Scientist: Which surface of the target does this nanobody cover? The target is the UPF0102 protein LBMAG06_06950 from Actinomycetota: MTAHERAVVRMARARWAEDLVASTYQRDGYEIIARNWHCREGELDIVAVLQEARVKTIVVVEVRARASNYFGSALESVTPAKQKKLRSAAKKFLAKQSINYSAVRFDVASVMGVKIEIVRDAF

The starting nanobody is: QVQLVESGGGLVQAEGSLRLSCLVSGDTFGISSVGWYRQAPGKQREFVARINVFGSTKYADSVRGRFTISKDNSKKTLYLQMGSLQPEDTAVYYCRLLYRRAYWGQGTQVTVSS

Structure prediction before any mutation:
Amino acid sequence: MTAHERAVVRMARARWAEDLVASTYQRDGYEIIARNWHCREGELDIVAVLQEARVKTIVVVEVRARASNYFGSALESVTPAKQKKLRSAAKKFLAKQSINYSAVRFDVASVMGVKIEIVRDAF
Amino acid sequence: QVQLVESGGGLVQAEGSLRLSCLVSGDTFGISSVGWYRQAPGKQREFVARINVFGSTKYADSVRGRFTISKDNSKKTLYLQMGSLQPEDTAVYYCRLLYRRAYWGQGTQVTVSS
Repeated sequence: MTAHERAVVRMARARWAEDLVASTYQRDGYEIIARNWHCREGELDIVAVLQEARVKTIVVVEVRARASNYFGSALESVTPAKQKKLRSAAKKFLAKQSINYSAVRFDVASVMGVKIEIVRDAF
Repeated sequence: QVQLVESGGGLVQAEGSLRLSCLVSGDTFGISSVGWYRQAPGKQREFVARINVFGSTKYADSVRGRFTISKDNSKKTLYLQMGSLQPEDTAVYYCRLLYRRAYWGQGTQVTVSS
């Protein structure tokens, strides 16, 4: 397998992992409002909304691959520097959306094969 | 079948203090993010404070420095110590447990008189 072919396979697996995570959130009642949103401050893999009673929560989901089975390992892979970039990108995203919301939440999802671990409200 | 029961609300004078409690049934307390929201008449329910599974806290700007959130995993109880209360803090306070989706208590009324 060439370097190019290896890169294509990695991209397909990353896209598949993100699709799996997005589907999991949709089954849990979240609405996906953005994917792979980019700005100068950073990138947002998945942005979802959960409307419960009178609370609208914006949920930013960082998707990671190859985390261990240890609980919380996905969070350990998201460095403080990455957390800062995610907060900045989320702020920029929300400024452009004119969305009325009650809270912003950051989740970290890891995908290993078909298994998903989600640390909700991770940071 | 998660149930959340708030207590500790009541009538208090401005600058006073109250401590809210939320008892959580079921097995998910220790693996959930837990927090407090509030809703004043005619307003949207708003975030107050939360503790995630790692013990990290967050506060709304309007309560930072006046309210303290804490929990006791062995008692499956979430607390909100409210100090320097003002009439604007008058609301129904709701306990929330986040496990996949959010679960809510019935609320407890806090009324701050001037």

Colleague: It covers several strands, their neighboring loops, the edges of nearby helices and the C-terminal tail. All structures and binding outcomes here are computed predictions, not measurements. Numbering runs sequentially along each chain, with no antibody scheme.

Scientist: Take the nanobody's CDR3 first. Is L to E at position 98, with A to V at position 102, an upgrade?

Colleague: No, a large predicted downgrade. L98 lies against the target's R105 and R120, and A102 makes a backbone hydrogen bond to target E52. The mutant has no reliable placement. Glutamate might seem suited to arginines, but their long hydrocarbon stems may prefer leucine. Either edit could be responsible.

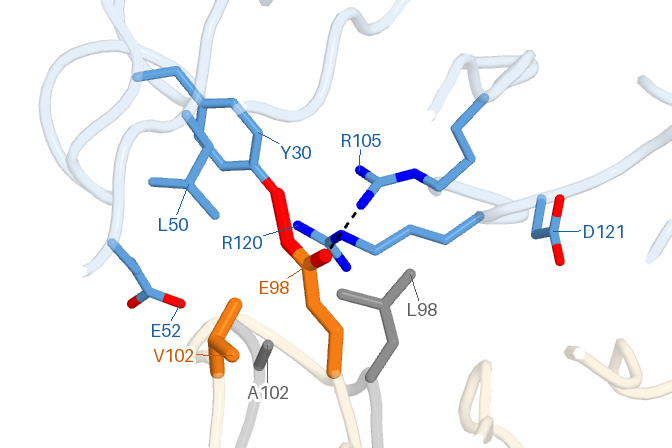
L to E at position 98 and A to V at position 102 near target E52, R105 and R120, with old side chains gray, new ones orange and target residues blue. Dashes in these pictures mark polar contacts in a single prediction; a bond that most other predictions lack is treated as absent in the text.

Scientist: Would S to T at position 33 in CDR1, with R to D at position 96 in CDR3, outcompete the starting design?

Colleague: No, it is predicted to lose badly. Both original residues engage target D121, S33 by a hydrogen bond and R96 by a salt bridge. The mutant's binding position is uncertain, but putting an aspartate near another plausibly causes repulsion.

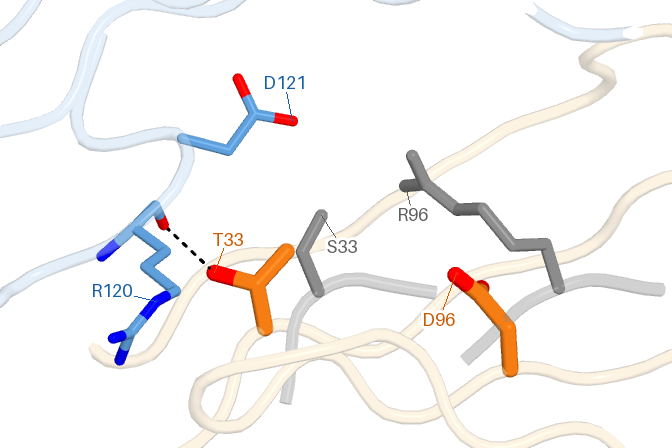
S to T at position 33 and R to D at position 96, with target R120 and D121.

Scientist: Which way does binding move with S to V at position 33, R to L at position 101 and A to S at position 102?

Colleague: Upward in the prediction, making this the best design so far. V33 gives up a hydrogen bond but touches target R120 and D121. In CDR3, L101 trades a salt bridge with target E52 for hydrophobic contact with target L50, while S102 adds a side-chain hydrogen bond to E52, perhaps compensating. The nanobody's K58 now pairs with D121, and its R96 instead sits near the like-charged target R105.

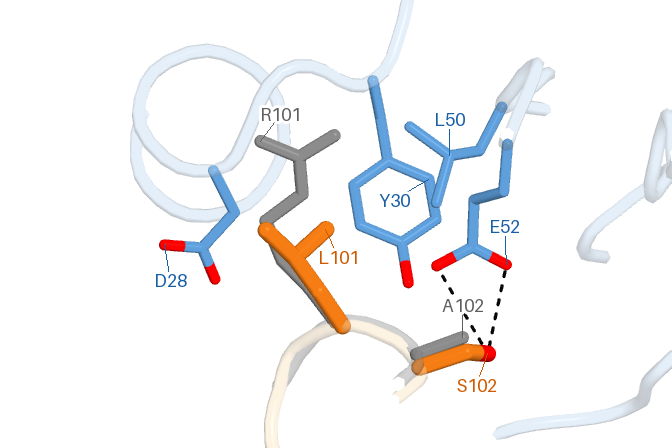
R to L at position 101 and A to S at position 102, with target Y30, L50 and E52.

Scientist: Building on that, is N to W at position 52, with V to L at position 53, an upgrade in CDR2?

Colleague: No, the predicted downgrade is steep. N52 hydrogen-bonds to the backbone of target D121 and A122, while V53 has no stable contact. The mutant finds no convincing fit, possibly because bulky tryptophan cannot reproduce asparagine's bonds.

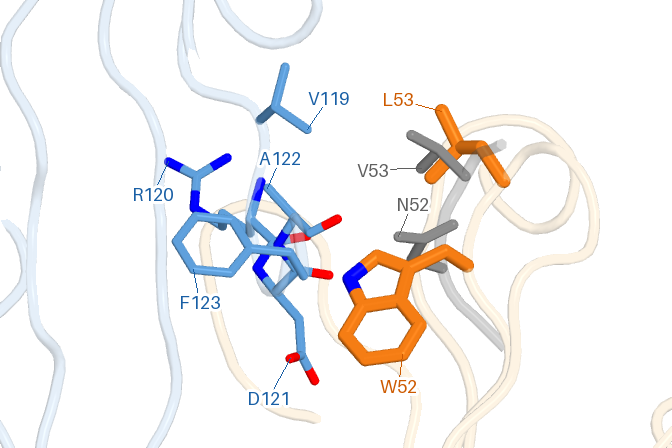
N to W at position 52 and V to L at position 53, overlaid on the earlier pose beside target D121 and A122.

Scientist: Would V to I at position 33, Y to F at position 99 and S to T at position 102 outcompete the best design so far?

Colleague: No, the mutant is expected to fall far behind, with no settled pose. V33 touches target R120 and D121, CDR3's Y99 bonds to R120 through backbone, and S102 bonds to target E52. Extra methyl groups at 33 and 102 may crowd the interface, though the contacts don't establish that.

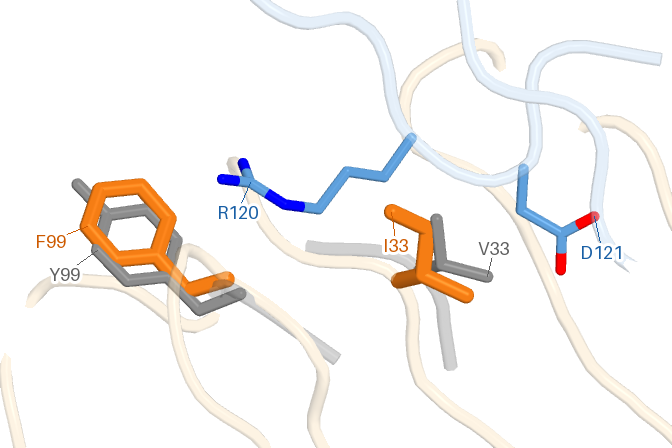
V to I at position 33 and Y to F at position 99, with target R120 and D121.

Scientist: Where does binding go with K to H at position 58 in CDR2, Y to L at position 99 and L to I at position 101?

Colleague: Sharply downward, by prediction, and the pose becomes uncertain. Shorter, mostly neutral histidine is unlikely to keep K58's salt bridge with target D121. Isoleucine's branching might also disturb position 101's fit against target L50, but the edits cannot be separated.

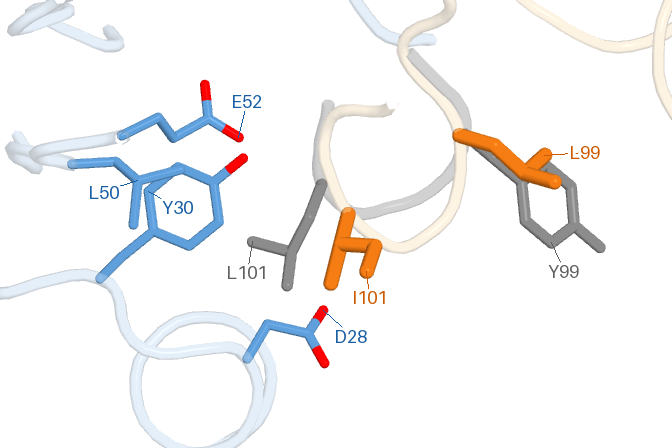
L to I at position 101 and Y to L at position 99, overlaid on the earlier pose near target L50 and E52.

Scientist: Is L to H at position 98, with L to S at position 101, an upgrade?

Colleague: No, a major predicted downgrade, without a dependable pose. L98 rests against target R105 and R120, and L101 against target L50. Making both polar probably sacrifices hydrophobic packing.

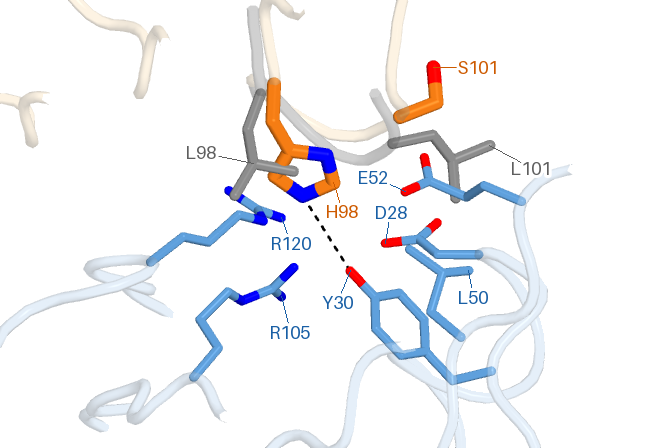
L to H at position 98 and L to S at position 101, with target L50, R105 and R120.

Scientist: Would N to G at position 52, F to L at position 54 and L to F at position 101 beat the best design so far?

Colleague: No, it is predicted to lose heavily, and its placement is unresolved. Glycine lacks the amide that N52 offers the target's tail. The other edits reshape hydrophobic contacts, CDR2's F54 with target L75 and V119, and L101 with target L50, so blame is unclear.

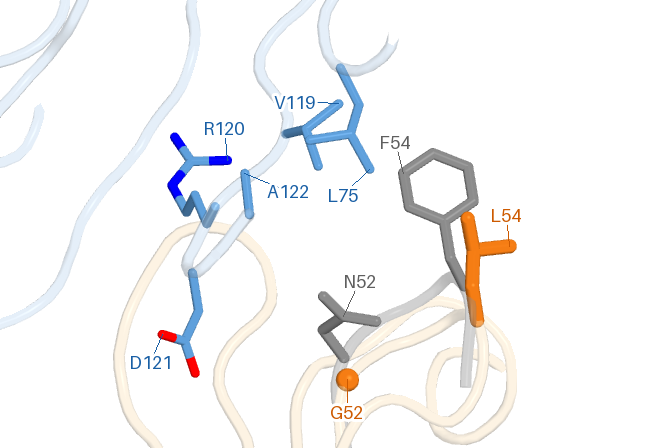
F to L at position 54 and N to G at position 52, with target L75, V119, D121 and A122.

Scientist: Which way does binding move with V to Y at position 33, Y to L at position 99 and L to I at position 101?

Colleague: Far downward in the modelling, with no trustworthy pose. Tyrosine may be too large for V33's place against target R120 and D121. However, the other two edits also appear together in an earlier losing mutant and could be responsible.

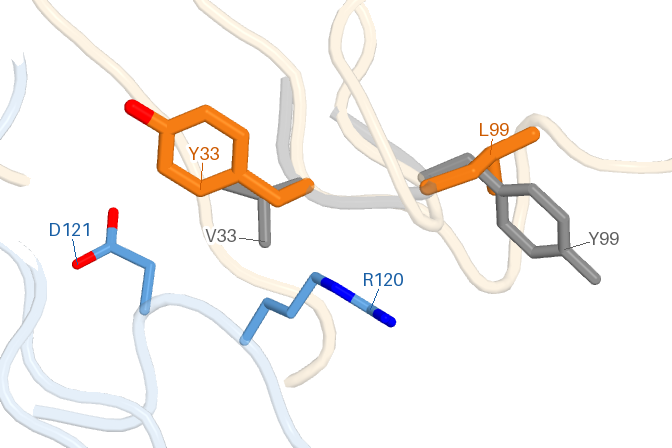
V to Y at position 33 and Y to L at position 99, with target R120 and D121.

Scientist: Is F to I at position 54, with R to Y at position 96, an upgrade?

Colleague: Yes, a predicted upgrade, and now the best design so far. I54 keeps the hydrophobic contacts with target L75 and V119 and also reaches target F71. Y96 has no persistent contact, but removes a positive charge beside target R105. Either could help, despite the nanobody's framework losing contact with target V55.

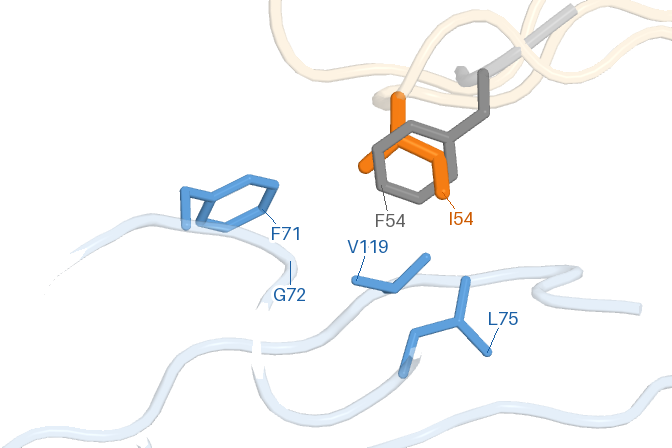
F to I at position 54, with target F71, L75 and V119.

Scientist: Would V to P at position 33, with Y to R at position 99, outcompete that design?

Colleague: Yes, it is predicted to, and both edits carry forward. Position 33 shifts from target R120 to D121, and proline may stiffen CDR1. R99 keeps the backbone bond to R120. The nanobody's R50 gains a hydrogen bond to target F123's backbone, and its framework regains V55, although I54 now touches only L75.

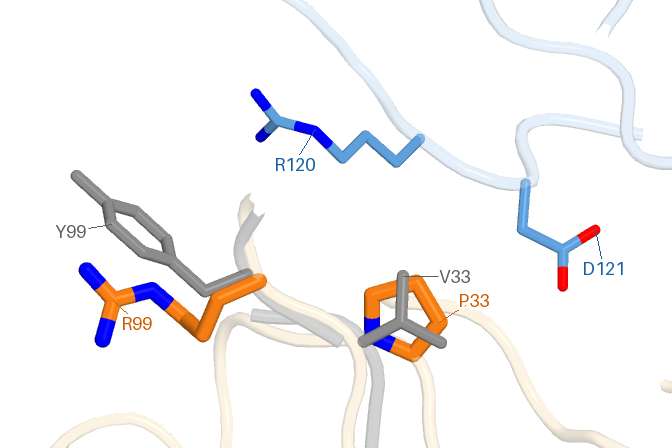
V to P at position 33 and Y to R at position 99, with target R120 and D121.

Scientist: Where does binding go with P to T at position 33, R to L at position 99 and S to D at position 102?

Colleague: Steeply downward, as modelled, with no clear pose. P33's contact with target D121 and R99's bond to target R120 are both at stake. Aspartate also puts a negative charge where S102 bonds to target E52, so repulsion is plausible.

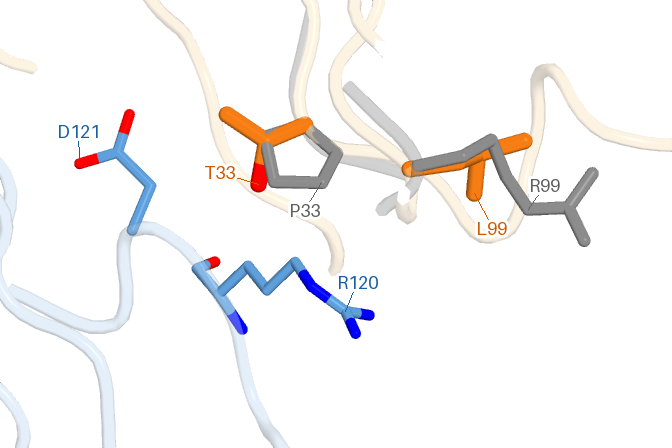
P to T at position 33 and R to L at position 99, overlaid on the earlier pose beside target R120 and D121.

Scientist: Is P to S at position 33, with R to K at position 50 in CDR2, an upgrade?

Colleague: No, a large predicted downgrade. S33 hydrogen-bonds to target D121 and K50 keeps the salt bridge there. But lysine loses arginine's bond to target F123, and the nanobody's N52 loses its bonds to D121 and A122. Charge alone seems insufficient to hold the tail.

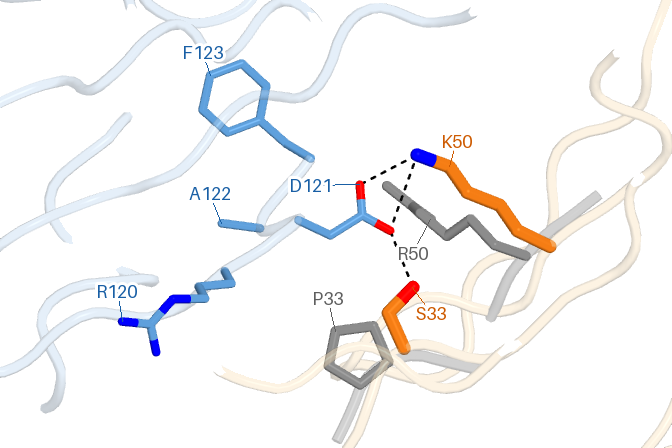
R to K at position 50 and P to S at position 33, with target D121, A122 and F123.

Scientist: Would N to R at position 52, with Y to F at position 96, outcompete the best design so far?

Colleague: No, it is expected to lose by a wide margin. R52 bonds to the backbone of target D121 and F123, but loses A122 and approaches target R87, which may repel it. Position 96 goes from grazing D121 to no lasting contact.

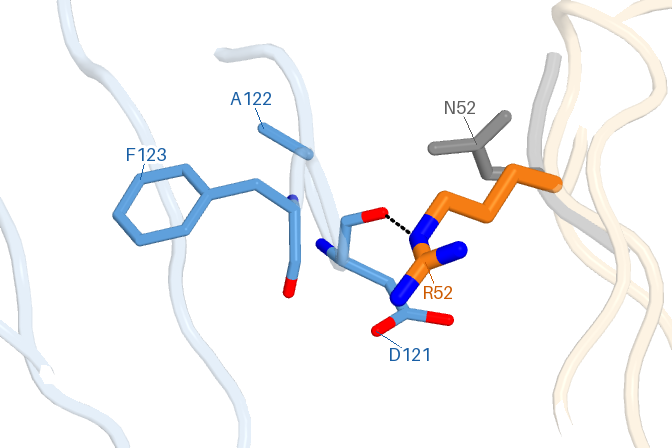
N to R at position 52, with target D121, A122 and F123.

Scientist: Which way does binding move with K to Y at position 58, R to K at position 100 and S to R at position 102?

Colleague: Strongly downward, the prediction says, despite new contacts. Y58 meets target F123, CDR3's K100 forms a salt bridge with target D28, and R102 pairs with target E52 and D121. However, R102 nears target R105, the nanobody's R50 nears target R87, and its N52 loses the D121 bond. Those costs may outweigh the gains.

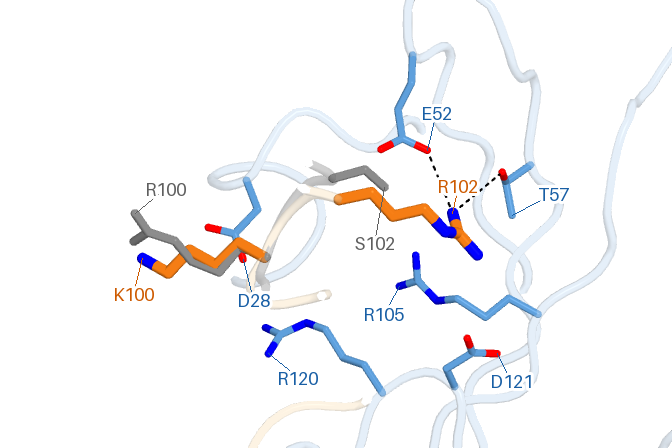
R to K at position 100 and S to R at position 102, with target D28, E52, R105 and D121.

Scientist: Is R to Y at position 50, with I to A at position 54, an upgrade?

Colleague: No, a severe predicted downgrade, with no credible placement. Tyrosine cannot make R50's salt bridge with target D121, and alanine is probably too short to replace I54 against target L75.

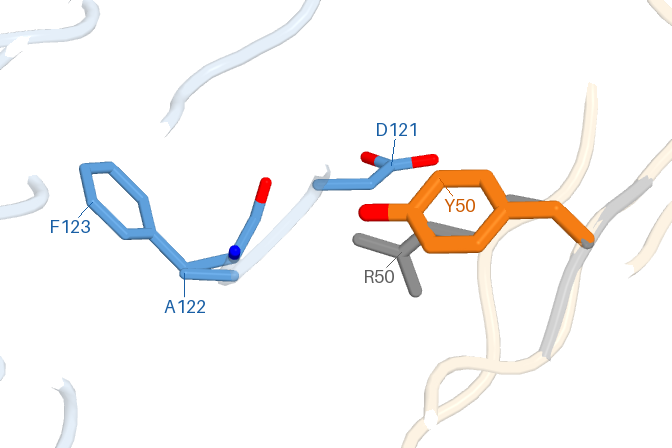
R to Y at position 50, overlaid on the earlier pose beside target D121 and F123.

Scientist: Would P to F at position 33, R to Y at position 50 and S to R at position 102 beat the best design so far?

Colleague: No, it is predicted to trail far behind, its pose undetermined. P33 and R50 both touch target D121, so two aromatic rings may crowd it while removing a salt bridge. Arginine also replaces the small hydroxyl partner of target E52.

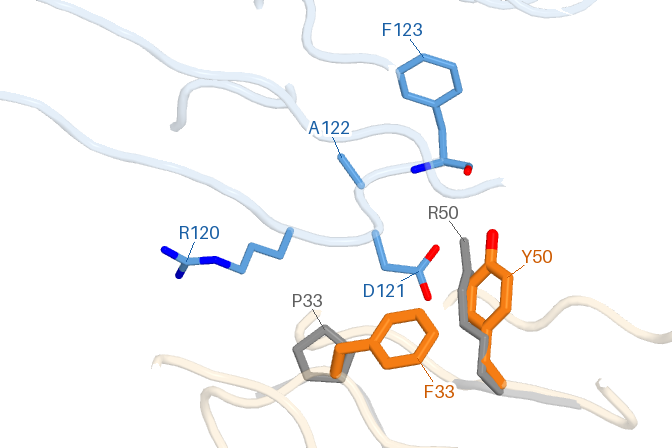
R to Y at position 50 and P to F at position 33, overlaid on the earlier pose beside target R120 and D121.

Scientist: Where does binding go with R to L at position 100 and L to R at position 101?

Colleague: Well downward in the prediction. L100 keeps the contact with target D28 and the backbone bond to target Y30. R101 bonds to D28's backbone but abandons leucine's packing against target Y30 and L50, the likelier cost. The nanobody's R50 also loses its bond to target F123.

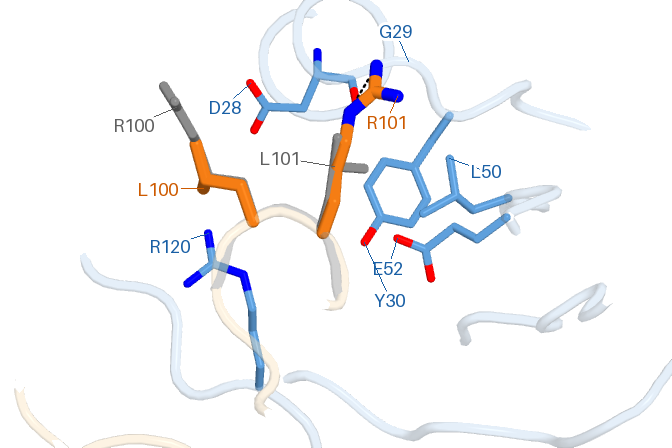
L to R at position 101 and R to L at position 100, with target D28, Y30 and L50.

Scientist: Which design is best overall?

Colleague: The one carrying P33, I54, Y96, R99, L101 and S102. It is predicted to bind far better than the start, with a confidently modelled interface: QVQLVESGGGLVQAEGSLRLSCLVSGDTFGISPVGWYRQAPGKQREFVARINVIGSTKYADSVRGRFTISKDNSKKTLYLQMGSLQPEDTAVYYCYLLRRLSYWGQGTQVTVSS

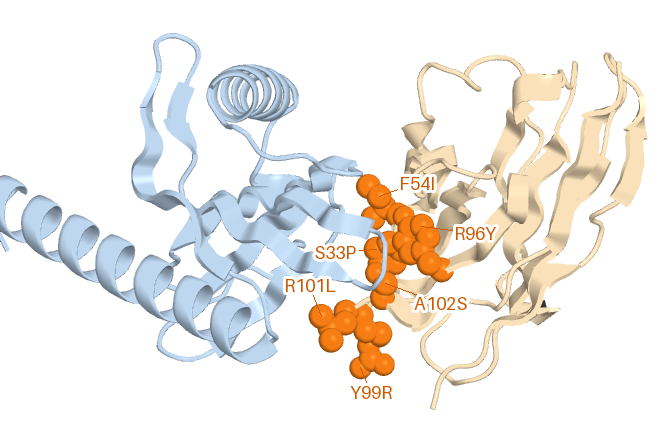
The final complex, with the target pale blue, the nanobody pale orange and side chains that differ from the start as orange spheres.

Scientist: What does this target want from a binder?

Colleague: The predictions favor a firm hold on the target's tail, D121 to F123, through nanobody R50's salt bridge and hydrogen bond, N52's compact amide and a small residue such as proline at 33. They favor hydrophobic side chains at 54 for target L75, at 98 for target R105 and R120, and at 101 for target Y30 and L50. Serine at 102 suits target E52, positions 99 and 100 supply backbone bonds, and framework Y37, R45 and W104 cover target V55.

Since every mutant combines edits, these preferences are inferences. They argue against bulk at 33 or 52, polar replacements for the two CDR3 leucines, acids facing target E52 or D121, and added positive charge near target R87 or R105.